A serine, set between two isoleucines on a strand, lay at the heart of the site we are going to look at. The target was a diguanylate cyclase from Copranaerobaculum intestinale, possibly just one domain of it, and the binder was a 69-residue minibinder. Every structure here was computed, and whatever I say about binding comes from a prediction of interface quality, never from a measurement.

Here is the target: MFLMLDIDYFKQYNDLYGHVQGDVCIQKIANLIQKISHEENAISIRYGGEEFLVVKFSKHPFSAEAFAKKLLEAIKKEHIERSDTEQGCVSISAGLWYQKLHSIHHIEQGIKYADEALYEAKNAGRDQIVRSSCFDEMKDMSS

And here is the starting design: NKIEEILKLLKELKKASKAVKKNPGNKKKIRKGRRIIIEILKLIYELVPEDKFPQSFLDFLNKILISFQ

That serine was the target's S44. The binder's third helix and the loop after it met this strand, making hydrogen bonds through N62, L65 and I66. Its second helix lay across a greasy surface running from the target's I45 to F57, I104 and I107, while the binder's R34 and K42 formed salt bridges with the target's E51 and E108.

We began with I44V, in the binder's second helix, and predicted binding was improved. The isoleucine had touched the target's I43 and F57. The shorter valine kept only F57, while the binder's L61 and N62 came into contact with I43. Perhaps the trim let the third helix settle closer. This became the best design so far.

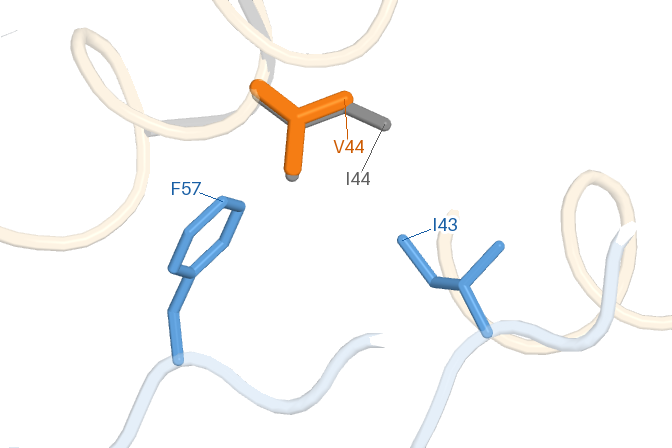
I44V beside the target's I43 and F57, with the old side chain gray, the new one orange and target residues blue. Dashes in these pictures mark polar contacts in a single prediction; the text follows the consensus of the predictions, so the two can differ.

With E46K, in the same helix, predicted binding was essentially unchanged. Lysine rested against the target's I104 just as glutamate had, although the binder's L58 lost touch with the target's N41. The sign of the charge seemed to matter little here, and the change was not kept.

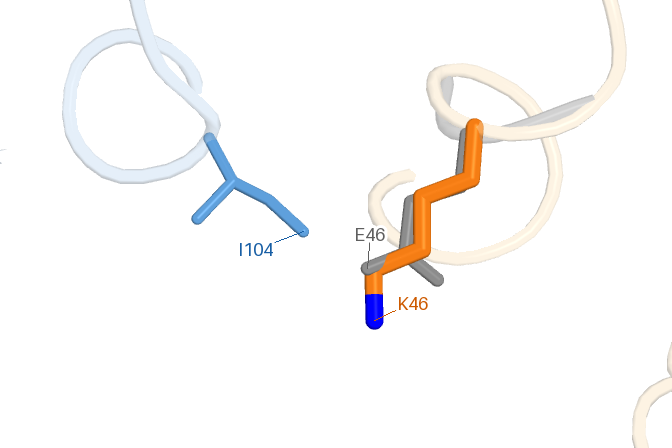
E46K next to the target's I104.

R34N, earlier in that helix, ranked lower than the best design so far. Arginine had leaned on the target's Y47, hydrogen-bonded to its backbone and paired with E51. Asparagine, short and neutral, kept only the contact with Y47, so the missing polar interactions were the likely cost.

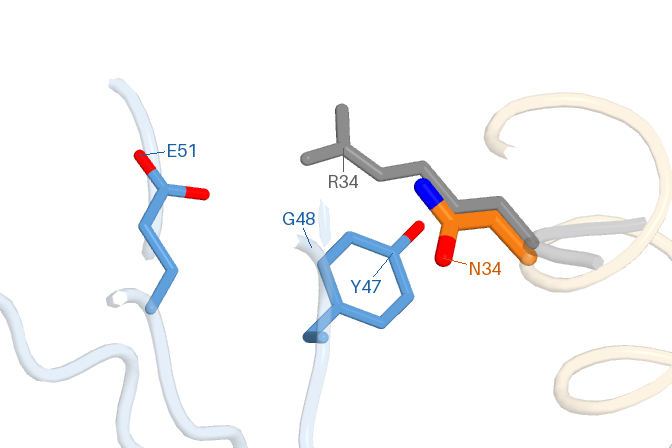
R34N with the target's Y47, G48 and E51.

Then came L61F, in the third helix, and predicted binding was much weaker. Both side chains touched the target's I43, but the surroundings shifted. The binder's Q55 traded its hydrogen bond to the target's N41 for one to H38, and contacts with the target's S103 and E108 were trimmed. The ring may have been too bulky to fit without displacing its neighbors.

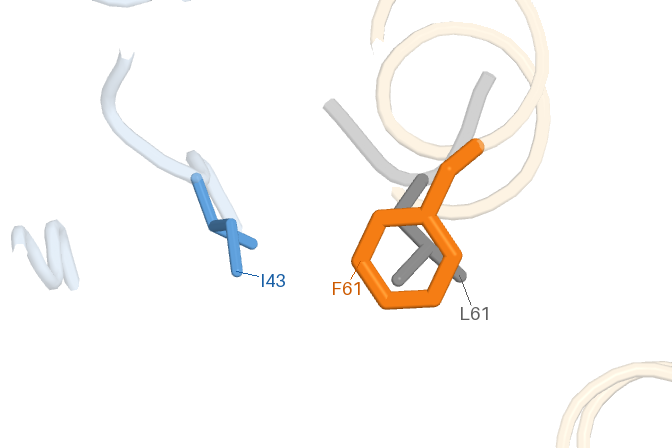
L61F against the target's I43.

The next trial combined E46L/L58Q, and the pair scored above the best design so far. Leucine at 46 still met the target's I104, now with a fully nonpolar side chain. In the third helix, glutamine at 58 kept the old leucine's contact with the target's I43 and added a hydrogen bond to the backbone of N41. Either could have helped, and neither was tested alone. Both were carried forward, joining V44.

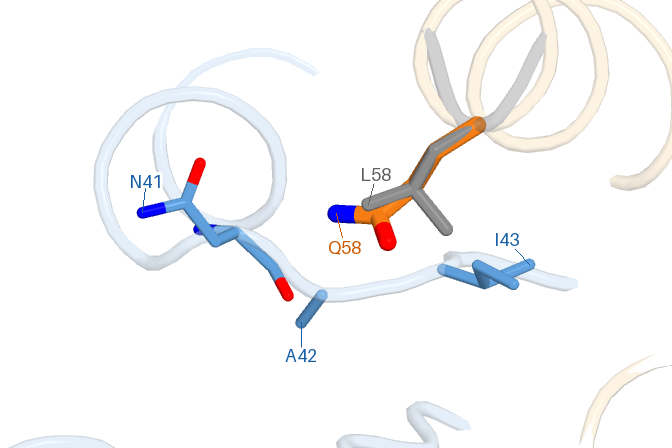
L58Q with the target's N41, A42 and I43.

R34L/N62W scored far below that design. Leucine at 34 touched the target's I45 and Y47 but gave up the arginine's hydrogen bond and salt bridge. In the third helix, N62 had been hydrogen-bonded to the target's S44 and the backbone of Q34, whereas tryptophan merely lay against those residues. The whole binder shifted. Polar anchors had gone from both helices at once, so we cannot divide the blame.

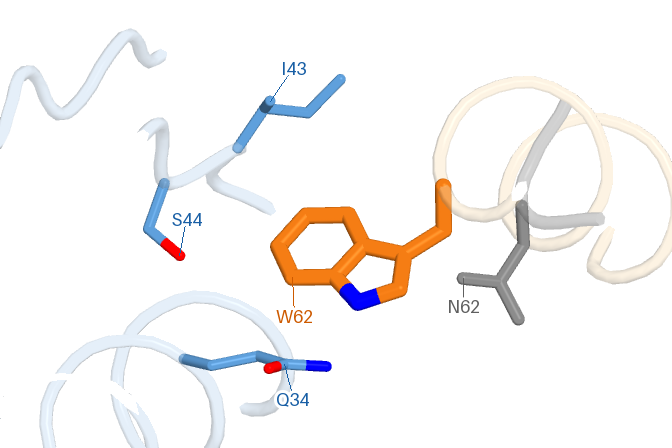
N62W near the target's Q34, I43 and S44, with the old binder laid onto the new pose.

V44M left predicted binding about where it was. Methionine reached the target's I43 as well as F57, and the binder's Y45 gained a hydrogen bond to the backbone of the target's S103. A longer, flexible nonpolar chain apparently fitted, but the added contacts brought no clear benefit. Valine stayed.

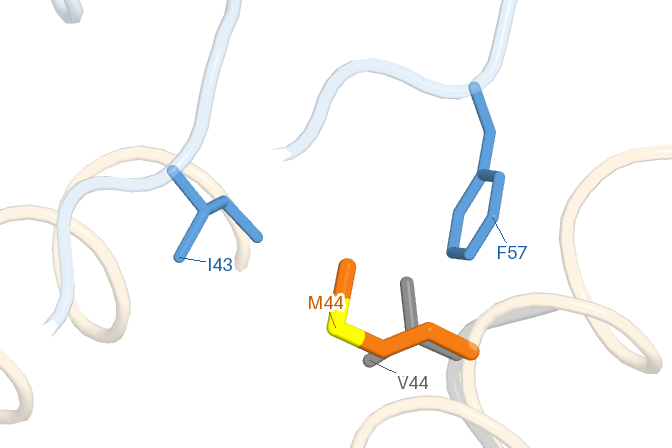
V44M beside the target's I43 and F57.

R34N came up again, now on the design carrying L46 and Q58, and predicted binding was reduced. This time the asparagine touched the target's Y47 and hydrogen-bonded to the backbone of G48. That evidently did not make up for the arginine's bond to Y47 and its salt bridge with E51.

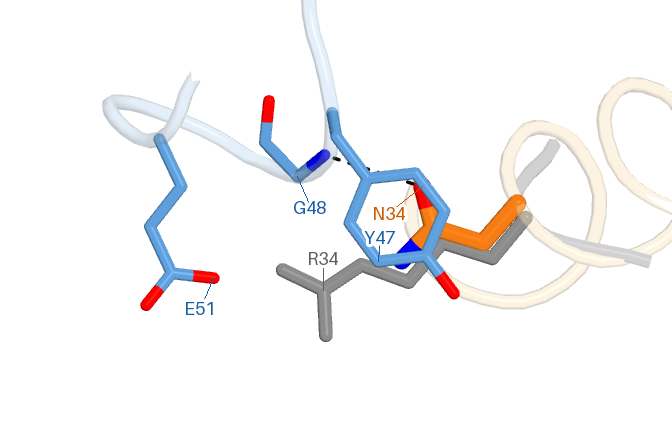
R34N among the target's Y47, G48 and E51.

Q58Y was expected to be a much weaker binder. Locally it looked attractive: tyrosine kept the glutamine's interactions with the target's N41 and I43 and added a hydrogen bond to the backbone of A42. Farther along, however, the binder's L61 left the target's I43, N62 lost its backbone hydrogen bond to S44, and I66 left I33. Making room for the ring probably loosened the rest of this stretch.

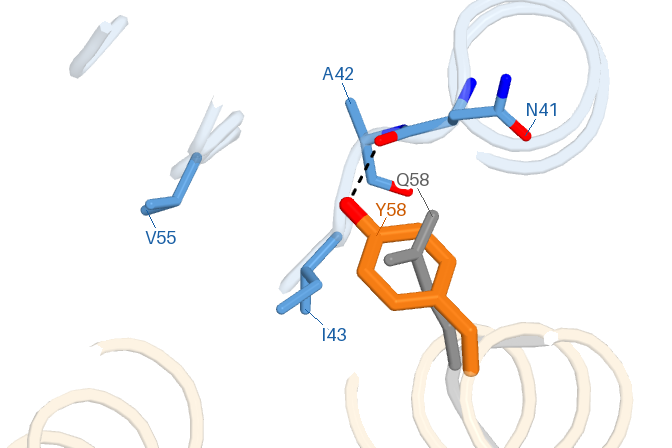
Q58Y with the target's N41, A42, I43 and V55.

For V44D/D59A, predicted binding was sharply reduced, and the binder could not be placed with any confidence. Valine had sat against the target's F57, and the binder's D59, in the third helix, had hydrogen-bonded to the target's H38. Burying a carboxylate on a greasy surface is usually costly, but the lost partner for H38 could also have contributed.

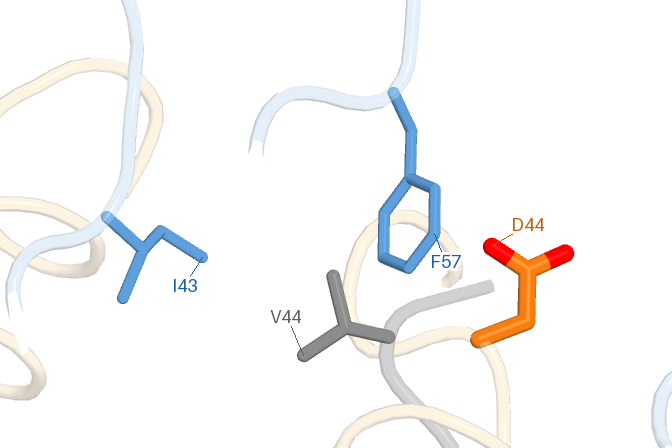
V44D near the target's I43 and F57, with the variant laid onto the earlier design's pose.

I66F, in the loop after the third helix, ranked far lower than the best design so far. Isoleucine had nestled among the target's A30, I33, Q34, I45 and F52, its backbone hydrogen-bonded to that of S44. Phenylalanine found no stable contact at all, and the binder's N62 lost hydrogen bonds to the target's Q34 and S44. The pocket seemed unable to take the larger ring.

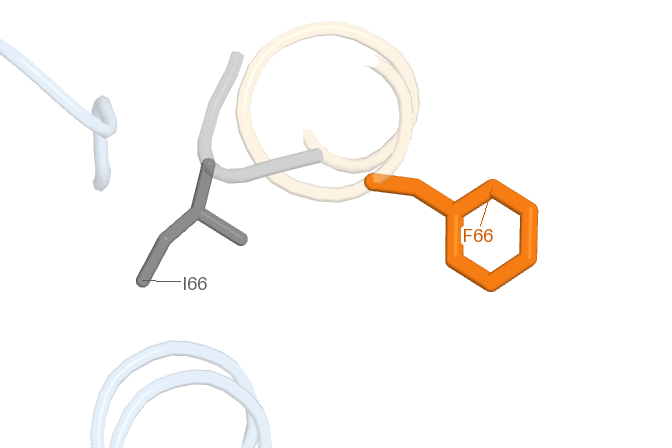
I66F, with the old binder laid onto the new pose and no target residue close enough to be drawn.

Back in the second helix, I38V made no real difference to predicted binding. Isoleucine had touched the target's E108 and I111, and valine reached only E108. The contact with I111 thus appeared dispensable, though the change was not adopted.

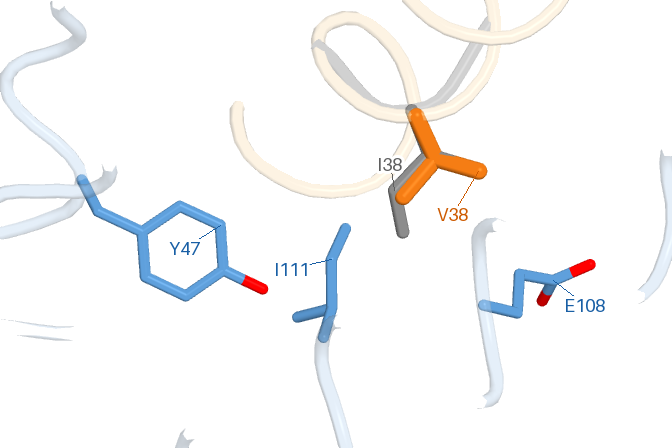
I38V with the target's Y47, E108 and I111.

With L65E, at the end of the third helix, predicted binding was far weaker. Leucine had covered the target's I45 and made a backbone-to-backbone hydrogen bond with R46. Glutamate did neither and only grazed Q34. The binder's Q58 and D59 also lost their hydrogen bonds, and new ones elsewhere did not compensate. A charged group was presumably a poor match for the nonpolar face of this strand.

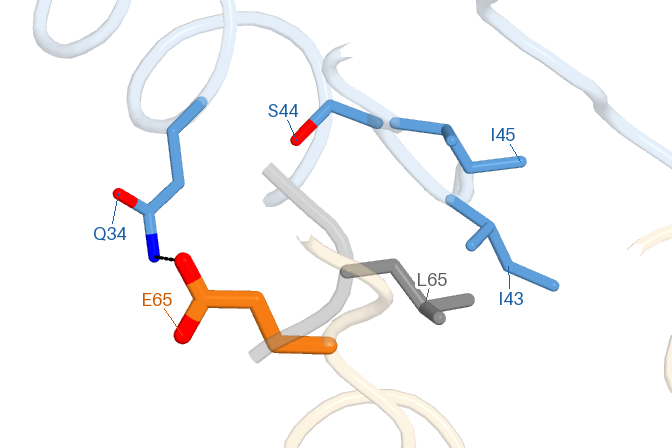
L65E near the target's Q34, I43, S44 and I45.

P49Q, at the end of the second helix, ranked higher than the best design so far. Proline and glutamine alike only brushed the target's K59, so the contacts did not explain the gain. Replacing proline frees a backbone amide and might have eased the end of the helix, but that is a guess. Q49 was carried forward with V44, L46 and Q58.

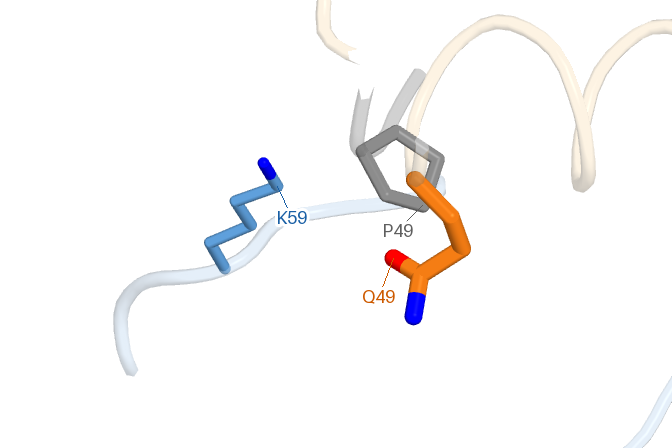
P49Q beside the target's K59.

V44I restored the original residue, and predicted binding was about the same. Isoleucine touched the target's I43 again as well as F57, while the binder's L61 lost I43, reversing the exchange we saw earlier. The second helix gained contacts with the target's I107 and E108, and the binder's Q55 lost its hydrogen bond. Valine was retained, but its early advantage was evidently small or dependent on the surrounding sequence.

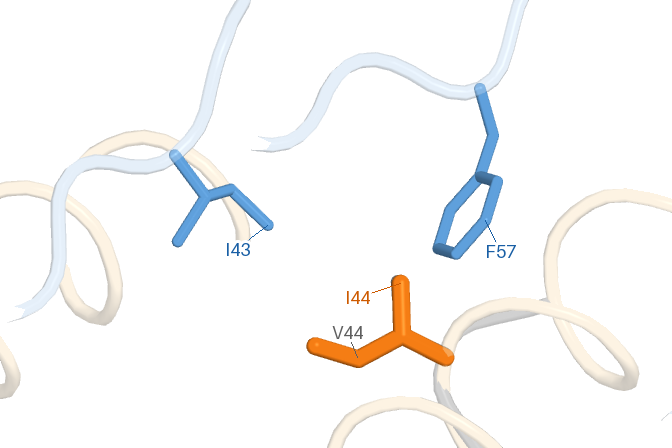
V44I with the target's I43 and F57.

F68M, near the binder's C-terminus, ranked level with the best design so far. Either side chain made only glancing contact with the target's R46, so there was probably little to gain or lose. Phenylalanine stayed.

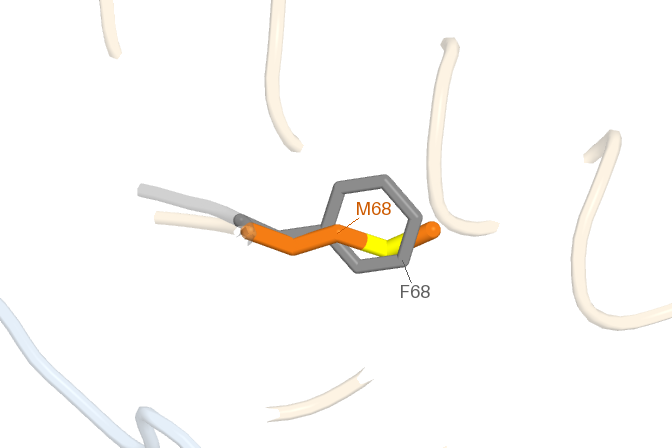
F68M, with no target residue close enough to be drawn.

Predicted binding was greatly reduced by R34D/L65F. Aspartate at 34 scarcely reached the target's Y47 and put a negative charge where arginine had paired with E51. Phenylalanine at 65 kept the leucine's contact with the target's I45 and its backbone bond to R46, and added I43, though the binder's Q55, L61 and N62 each lost an interaction. The earlier R34N trials made the loss of arginine a suspect, but the ring may have shared the cost.

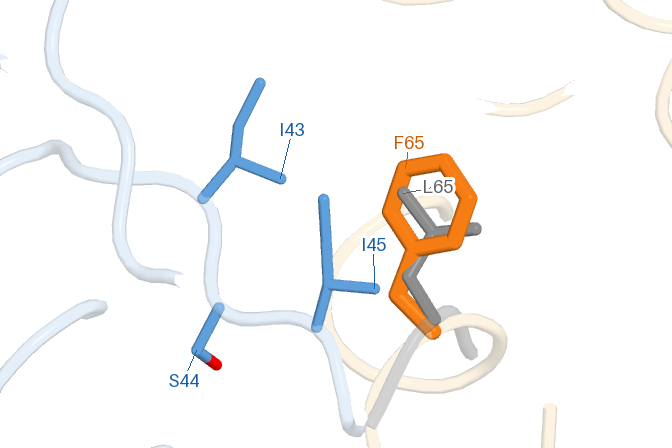
L65F against the target's I43, S44 and I45.

K28R, early in the second helix, left predicted binding unchanged. Neither residue made a lasting contact with the target, and the swap preserved the positive charge. It was not kept.

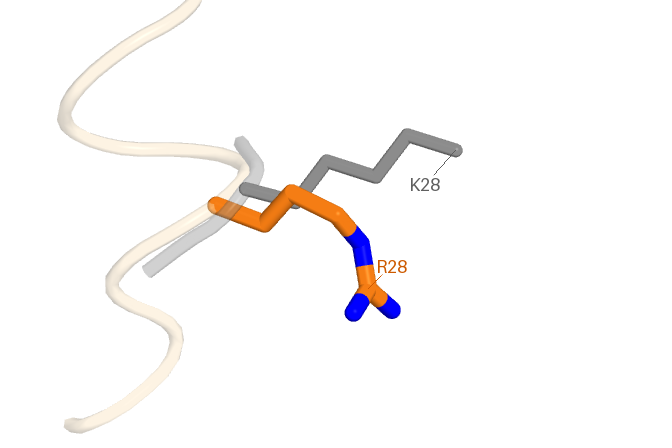
K28R, with no target residue near enough to be shown.

The best design overall therefore carried I44V/E46L/P49Q/L58Q. It ranked far higher than the starting design, and its interface was predicted with confidence.

Here is its sequence: NKIEEILKLLKELKKASKAVKKNPGNKKKIRKGRRIIIEILKLVYLLVQEDKFPQSFQDFLNKILISFQ

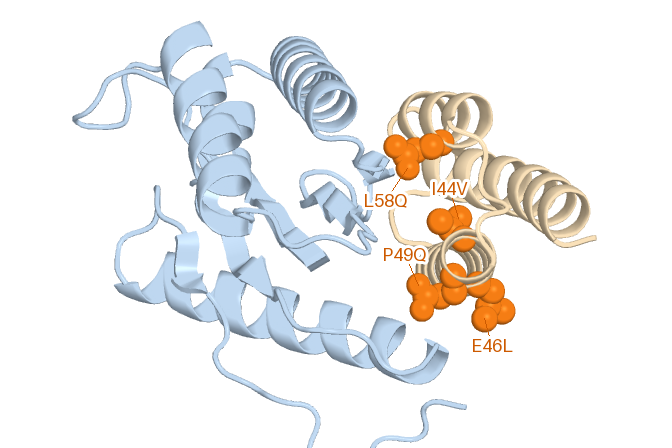
The final complex, with the target pale blue, the binder pale orange and the side chains that differ from the start as orange spheres.

So what did this target want from a binder? The predictions favored a close fit along the target's strand from I43 to R46. On the binder, that meant isoleucine at 66 for the neighboring pocket, a nonpolar residue such as leucine at 65 over the target's I45, and leucine at 61 against I43. Asparagine at 62 supplied hydrogen bonds to the target's Q34 and S44, although it was only ever replaced alongside another change. At the edge of the site, the predictions favored arginine at binder position 34, long enough and suitably charged to engage the target's Y47 and E51.

On the greasy surface, binder position 44 accepted valine, isoleucine or methionine against the target's F57. The binder's I37, L41, K42 and Y45 also carried this side of the interface, but were never varied. Leucine at 46 and glutamine at 58 were favored as a pair, and glutamine at 49 for reasons that remained unclear. Binder positions 28, 38 and 68 tolerated conservative swaps.

What the predictions argued against was an aromatic ring at binder position 58, 61 or 66, an acid at 65 and probably at 44, and giving up the arginine at 34. They favored side chains that fitted while leaving the hydrogen bonds along the target's strand intact, even over larger ones that made more contacts of their own.